How can a small protein grip a long helical surface on which greasy side chains are interspersed with charges? It has to cover the former while leaving the latter water or an oppositely charged partner. That is the problem posed by this site on a ribbon-helix-helix protein of the CopG family.

Target sequence: MSKTEQTAIRISEELIARIDRYIENKQKEIPYKKLTRSDAIRMLLHQELELKEKDYVLELISSNEEALSEQLNKKAEELATESPNEPVIVPPNK

Starting design, a 66-residue minibinder: SSEREDLEIILELIPAAAGLSMPFEEMKRRVEELPNISPEDKEKIIRFLKLKHMLGKLKKAEAEAQ

Predicted starting complex, target first:
């Protein structure tokens, strides 16, 4: 059970009207429960934050691809150097 | 699944790729099945996982050679 806090914010009449319109449309999908403004605000915040978090991770992946590729190339080069070709006089029958 | 569930799967697959804890084709399949990720973003994720997987293989080969 997570902790909750109460926070009060002022919301413009225009934004309230947009929230009420969202509730009206969303209520058709959830006939078994009356949606409140608080419900709608929590739903919208959860949805937007999830999208922002996903976008952030995807941006990190995209922006770090080149650095990761360089790290891979560097590691491969290091391994080639640490295992130089042994003299190939006449390889033993392995 | 939700946007959050997709994100959680991606975040699980990154260390799995680096640690070689599952086959790459299984990781690729899991990304391809994500419902809320665009095909373009899936391609980026799969490339990233492939790079992590290849680096993990090189590090393992290094450890076994020493």
């Amino acid at each position: 059970m997570s902790k909750t806090e109460q926070t009060a914010i002022r919301i413009s009449e225009e934004l309230i009207a947009r929230i009420d319109r969202y509730i009206e449309n969303k209520q058709k999908e959830i006939p078994y429960k009356k949606l409140t403004r608080s419900d709608a605000i929590r739903m919208l915040l959860h949805q937007e934050l999830e999208l922002k978090e996903k976008d952030y991770v995807l941006e990190l992946i995209s922006s770090n691809e080149e650095a990761l590729s360089e790290q891979l190339n560097k590691k491969a080069e290091e391994l080639a150097t640490e295992s130089p070709n042994e003299p190939v006089i006449v390889p033993p029958n392995k | 699944s939700s946007e959050r569930e997709d994100l959680e799967i991606i975040l699980e697959l990154i260390p799995a790729a680096a640690g070689l804890s599952m086959p790459f084709e299984e990781m690729k399949r899991r990304v391809e099945e994500l419902p809320n990720i665009s095909p373009e973003d899936k391609e980026k994720i799969i490339r990233f996982l492939k790079l992590k997987h290849m680096l993990g293989k090189l590090k393992k080969a290094e450890a076994e050679a020493q």

The binder's first helix meets the target from E50 to V57, and its third helix follows the target from L58 to E82. All structures and effects on binding here come from computation, not from measurement. Each mutant is built on and compared with the baseline, the best design so far.

Problem: Binder D41 rests against target L58, while binder Q66 has no lasting contact. What does D41N + Q66E do?

Solution: The mutant is a much poorer predicted binder, with no reliable placement on the target. Both substitutions alter charge while preserving shape, but the contacts do not explain the loss.

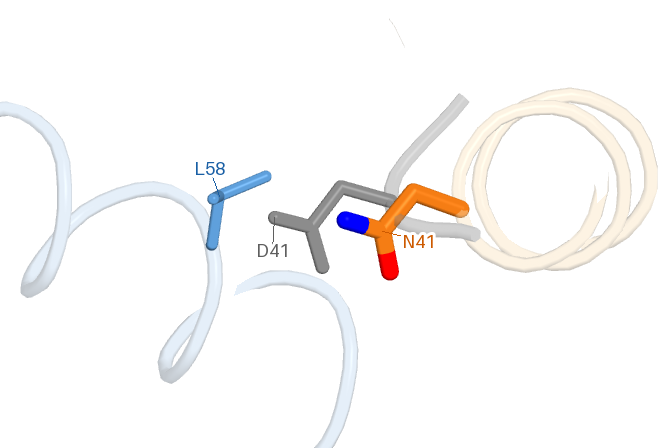
D41N beside target L58, with the old side chain gray, the new one orange and target residues blue. Here and below, any dashes link polar atoms that lie close in one sampled model; the text counts only contacts that most of the models share.

Problem: Binder E3 touches target L51 and forms a salt bridge with target K54; binder K52 lies against target L68. How does E3T + K52R fare?

Solution: It is a poorer predicted binder. R52 still meets target L68, and T3 touches target K54 without a salt bridge. The binder's loop residues N36 and I37 also let go of that lysine, and binder L51 leaves target S69, although binder F48 gains target E65. The missing charge pair is a plausible cause.

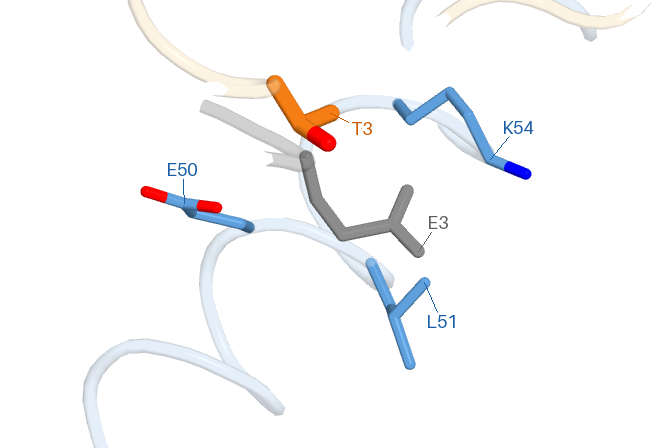
E3T with target E50, L51 and K54.

Problem: Binder L58 nestles among target L72, K75, A76 and L79, and binder K52 meets target L68. What follows from K52M + L58F?

Solution: Predicted binding is far poorer, and no dependable complex emerges. A rigid ring may not fit where leucine does, though the lost charge at position 52 could also matter.

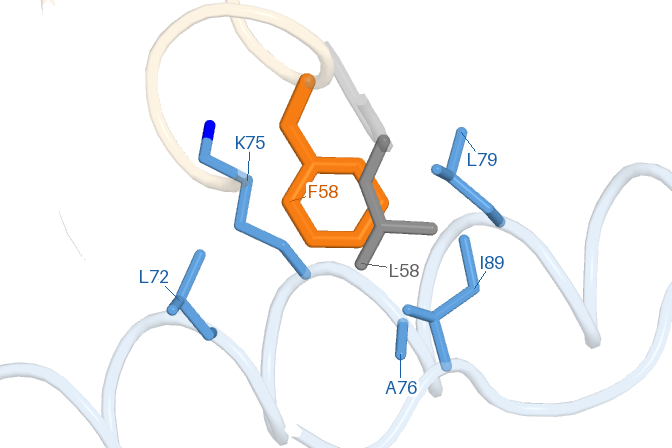
L58F among target L72, K75, A76, L79 and I89.

Problem: Binder L11 touches target V57, binder N36 makes a backbone hydrogen bond to target K54, and binder L58 covers the patch around target A76. What about L11V + N36Q + L58I?

Solution: This is a much poorer predicted binder whose position is uncertain. Valine and isoleucine branch next to the backbone and favor helices less than leucine does, which may disturb both helices' packing.

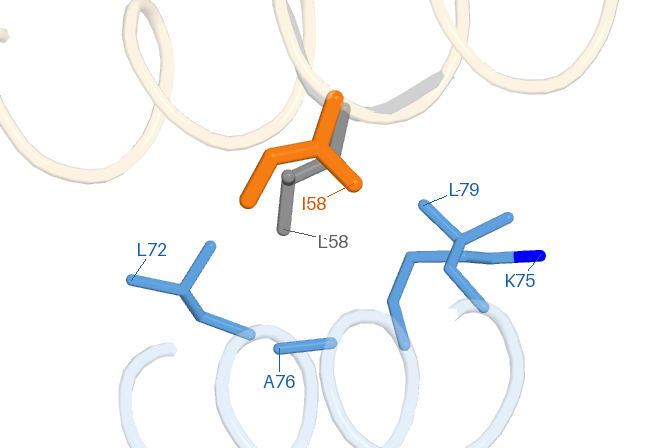
L58I laid onto the baseline's pose, with target L72, K75, A76 and L79.

Problem: Binder E3 pairs with target K54, and binder D41 adjoins target L58. How do the aromatic rings of E3W + D41F perform?

Solution: They give a far poorer predicted binder, without a trustworthy docking. Tryptophan cannot form the salt bridge, and either ring may be too bulky.

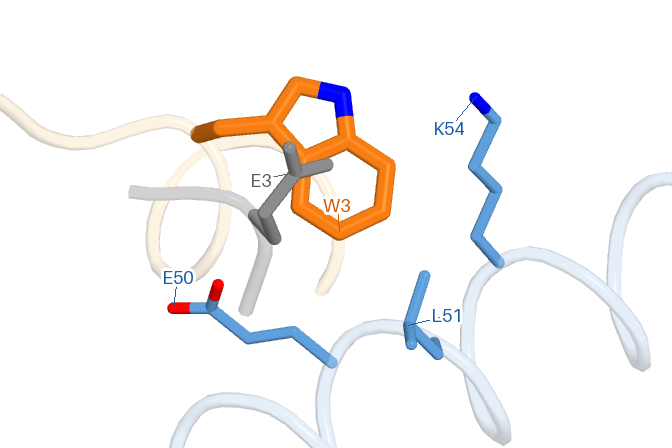
E3W near target E50, L51 and K54.

Problem: Binder I45 presses on target L58, while binder Q66 has no regular partner. Does I45M + Q66Y help or hurt?

Solution: Predicted binding becomes much poorer, and the arrangement is unresolved. Methionine may be too long for position 45, but a role for the tyrosine cannot be excluded.

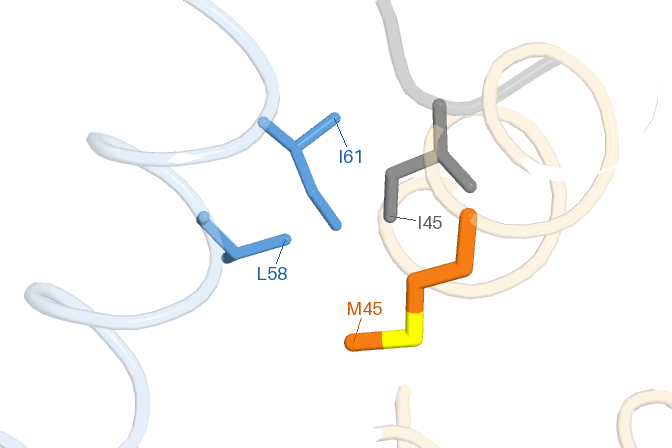
I45M with target L58 and I61.

Problem: Binder F48 spans target I61, N64 and L68. Binder E62 forms a salt bridge with target K75, touches target L79 and sits near the like charge of target E82. What does F48L + E62H bring?

Solution: The result is a far poorer predicted binder that cannot be placed with confidence. Leucine offers less surface and histidine is mostly neutral, so lost packing and pairing may outweigh any relief from repulsion.

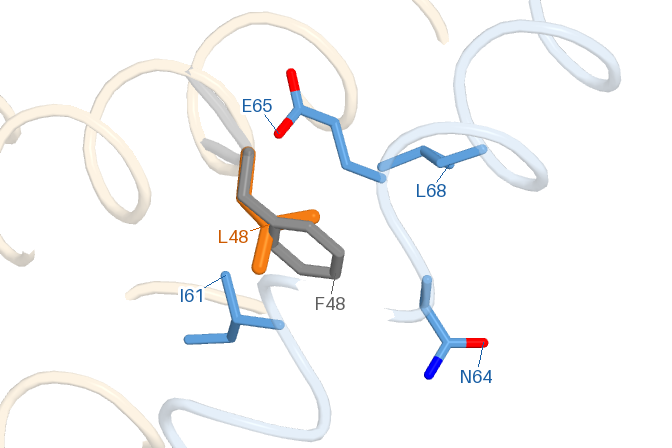
F48L overlaid on the baseline's pose, with target I61, N64, E65 and L68.

Problem: Binder R4 touches target E50, binder R47 pairs with target E65, and binder L58 lies between target L72 and L79. How does R4I + R47N + L58M compare?

Solution: It is much poorer as a predicted binder, with no settled geometry. Removing two positive charges beside target glutamates probably costs attraction, and methionine may fit differently from leucine.

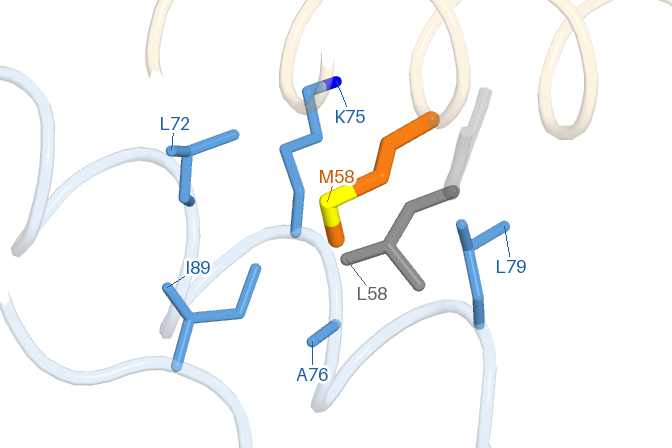
L58M among target L72, K75, A76, L79 and I89.

Problem: Binder E3 bridges to target K54, and binder L58 faces target A76 and its neighbors. What happens with E3R + L58I?

Solution: A far poorer predicted binder results, lacking a credible pose. Arginine likely repels the target lysine. L58I has now appeared in two large losses, though never alone.

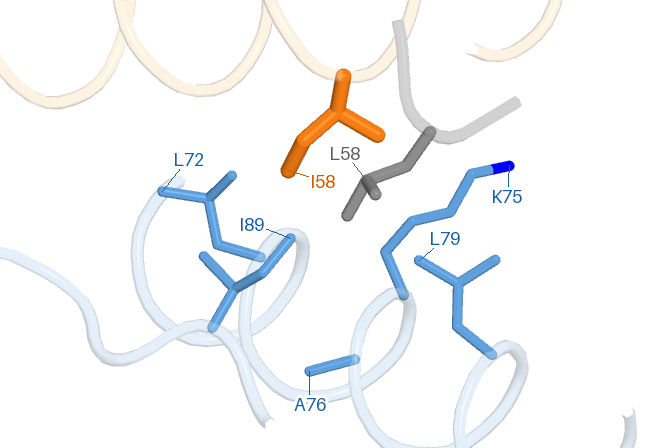
L58I with target L72, K75, A76, L79 and I89.

Problem: Binder I10 skims target V57 and I61, and binder F48 covers target I61, N64 and L68. How does I10L + F48W do against the baseline?

Solution: It is a far poorer predicted binder with an uncertain pose, so the starting design remains the baseline. Since the mutant carrying the smaller leucine at binder position 48 also loses, that position may need phenylalanine's particular size.

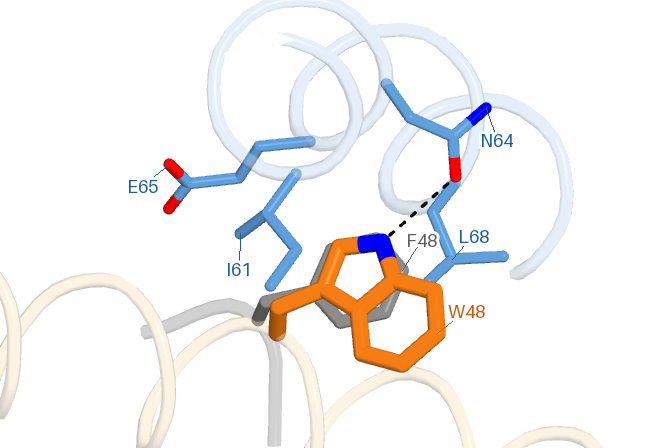
F48W with target I61, N64, E65 and L68.

Problem: Binder E3 contacts target L51 and K54, whereas binder K59 only grazes target Q71. What is the effect of E3D + K59I?

Solution: The mutant is a better predicted binder and becomes the baseline. D3 keeps the salt bridge to target K54 and fits against target E50, L51 and K54, while I59 makes no persistent contact. The shorter acid may seat this end more snugly, but neither substitution is tested separately.

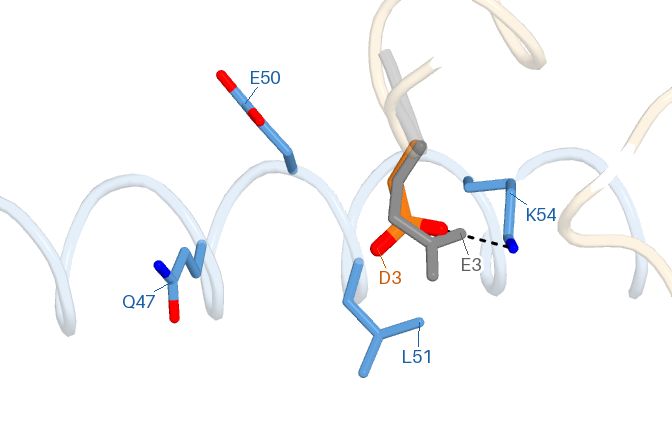
E3D with target Q47, E50, L51 and K54.

Problem: Binder L7 lies across target E53, K54 and V57, binder L11 meets target V57, and binder K44 brushes target I61 and S62. Where does L7V + L11E + K44F lead?

Solution: Predicted binding is much poorer, with no clear placement. One likely cost is putting a charged glutamate against the nonpolar target V57.

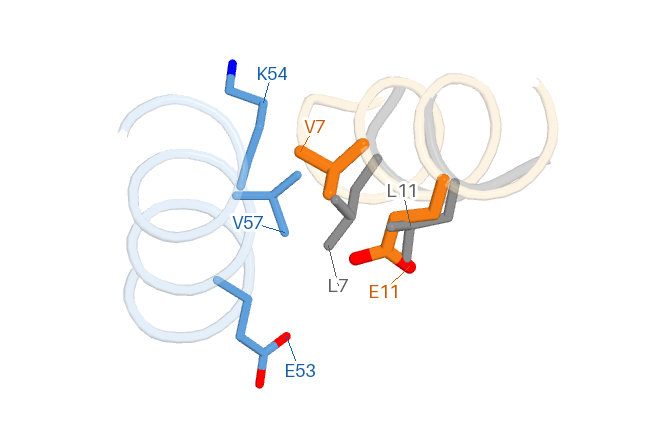
L7V + L11E laid onto the baseline's pose, with target E53, K54 and V57.

Problem: Binder D3 pairs with target K54, which binder D6 only just reaches. What does D3L + D6W do?

Solution: It makes a much poorer predicted binder, with no reliable complex. Stripping both acids from around the target lysine probably leaves its charge unanswered.

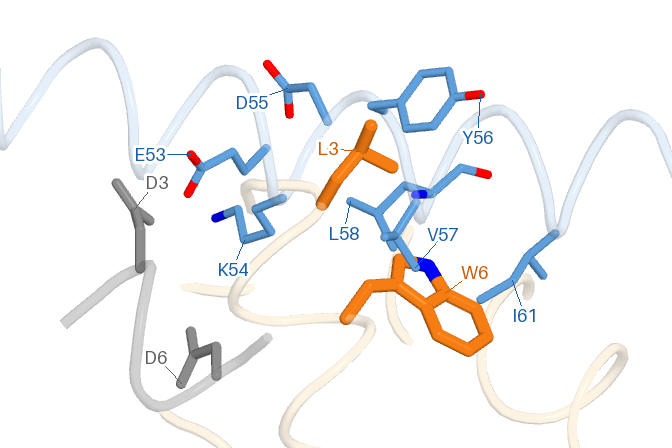
D3L + D6W overlaid on the baseline's pose, with target E53, K54, D55, Y56, V57, L58 and I61.

Problem: Binder R47 pairs with target E65, binder K52 touches target L68, and binder L55 meets target Q71, L72 and K75. How does R47L + K52R + L55F fare?

Solution: Predicted binding is far poorer and the docking doubtful. Leucine cannot replace the salt bridge, and the ring at position 55 may crowd the target helix.

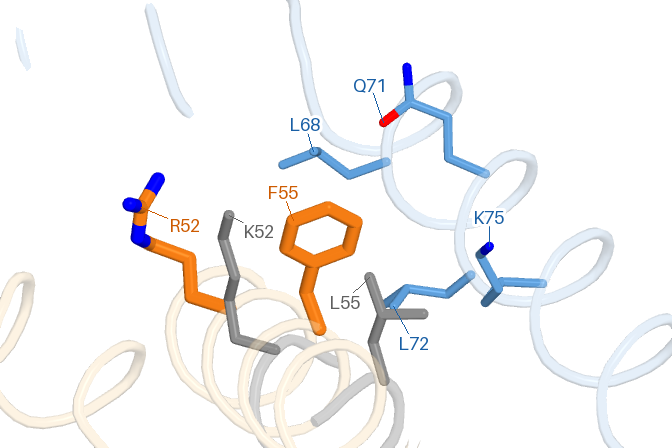
L55F + K52R beside target L68, Q71, L72 and K75.

Problem: In this baseline, binder I37 lightly touches target K54, as binder K44 does target I61 and S62. What comes of I37N + K44Y?

Solution: The mutant is a much poorer predicted binder, with no firm position. Such faint contacts do not explain the drop.

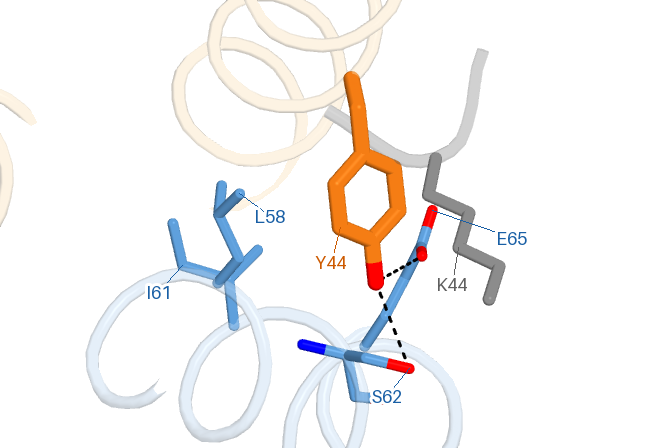
K44Y near target L58, I61, S62 and E65.

Problem: Binder L7 covers target E53, K54 and V57, binder I45 meets target L58, and binder M54 touches target L72, I89 and P91. What about L7T + I45V + M54E?

Solution: This is a better predicted binder, and all three substitutions enter the baseline. T7 retains target V57, V45 just brushes target L58 and I61, and binder E54 retains target L72. Packing actually thins, so the contacts do not account for the gain.

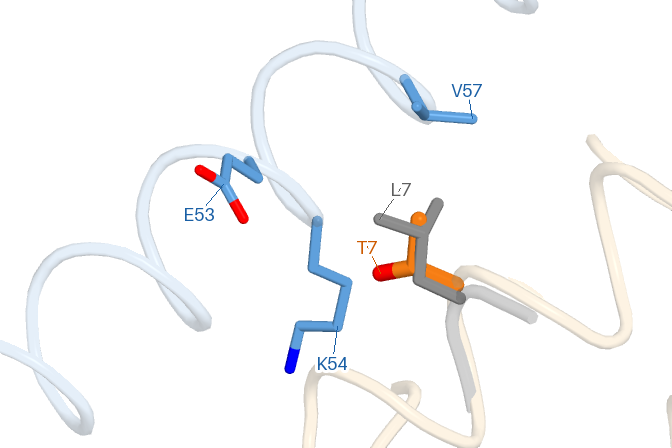
L7T with target E53, K54 and V57.

Problem: Binder R4 rests on target E50, and binder V45 grazes target L58 and I61. Does R4M + V45N help or hurt?

Solution: It yields a far poorer predicted binder of uncertain geometry. The cause may be lost attraction to target E50, a polar amide beside greasy residues, or both.

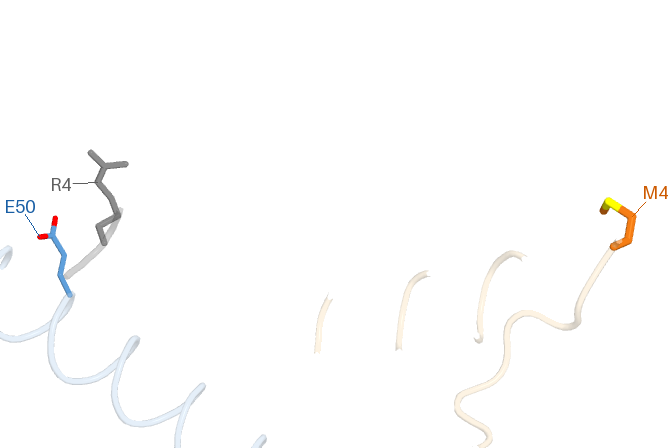
R4M laid onto the baseline's pose, with target E50.

Problem: Binder I14 scarcely reaches target I61. Binder E62 pairs with target K75 and touches target L79, close to the acidic target E78 and E82. What does I14V + E62W change?

Solution: Predicted binding is much poorer, with no convincing placement. As with histidine at position 62, losing the salt bridge may cost more than escaping the nearby acids returns.

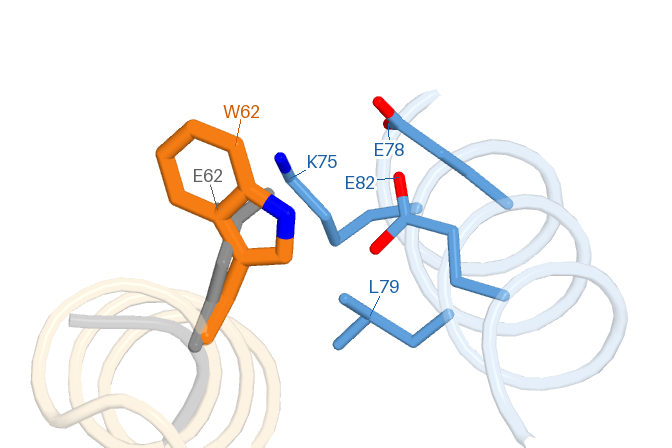
E62W overlaid on the baseline's pose, with target K75, E78, L79 and E82.

The best design carries E3D + L7T + I45V + M54E + K59I. It is a far better predicted binder than the start, and its interface is modelled with confidence.

Final sequence: SSDREDTEIILELIPAAAGLSMPFEEMKRRVEELPNISPEDKEKVIRFLKLKHELGKLIKAEAEAQ

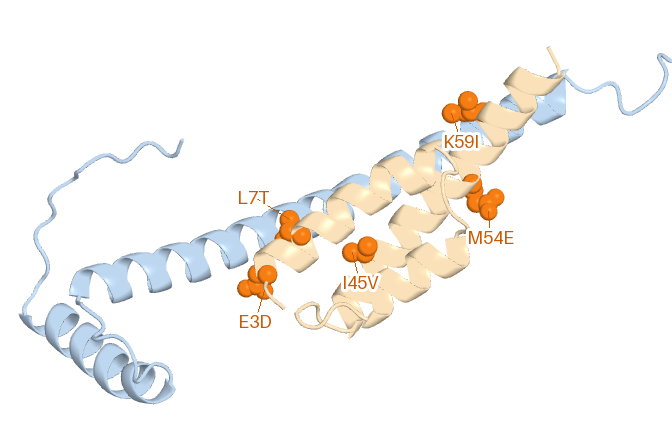
The final complex, with the target pale blue, the binder pale orange and side chains that differ from the start as orange spheres.

What does this target want? Every mutant combines substitutions, so lessons about single positions are inferences. The predictions favor a nonpolar stripe on the binder's third helix, with F48, L51, L55 and L58 following the target from I61 to L79, and binder L11 covering target V57. Around it they favor matched charges: an acid at binder position 3 for target K54, arginines at 4 and 47 for target E50 and E65, and glutamate at 62 for target K75.

They accept threonine at binder position 7, valine at 45 and glutamate at 54, at least together. They disfavor mutants that break the salt bridges, reshape binder F48 or L58, or add aromatic bulk along the interface.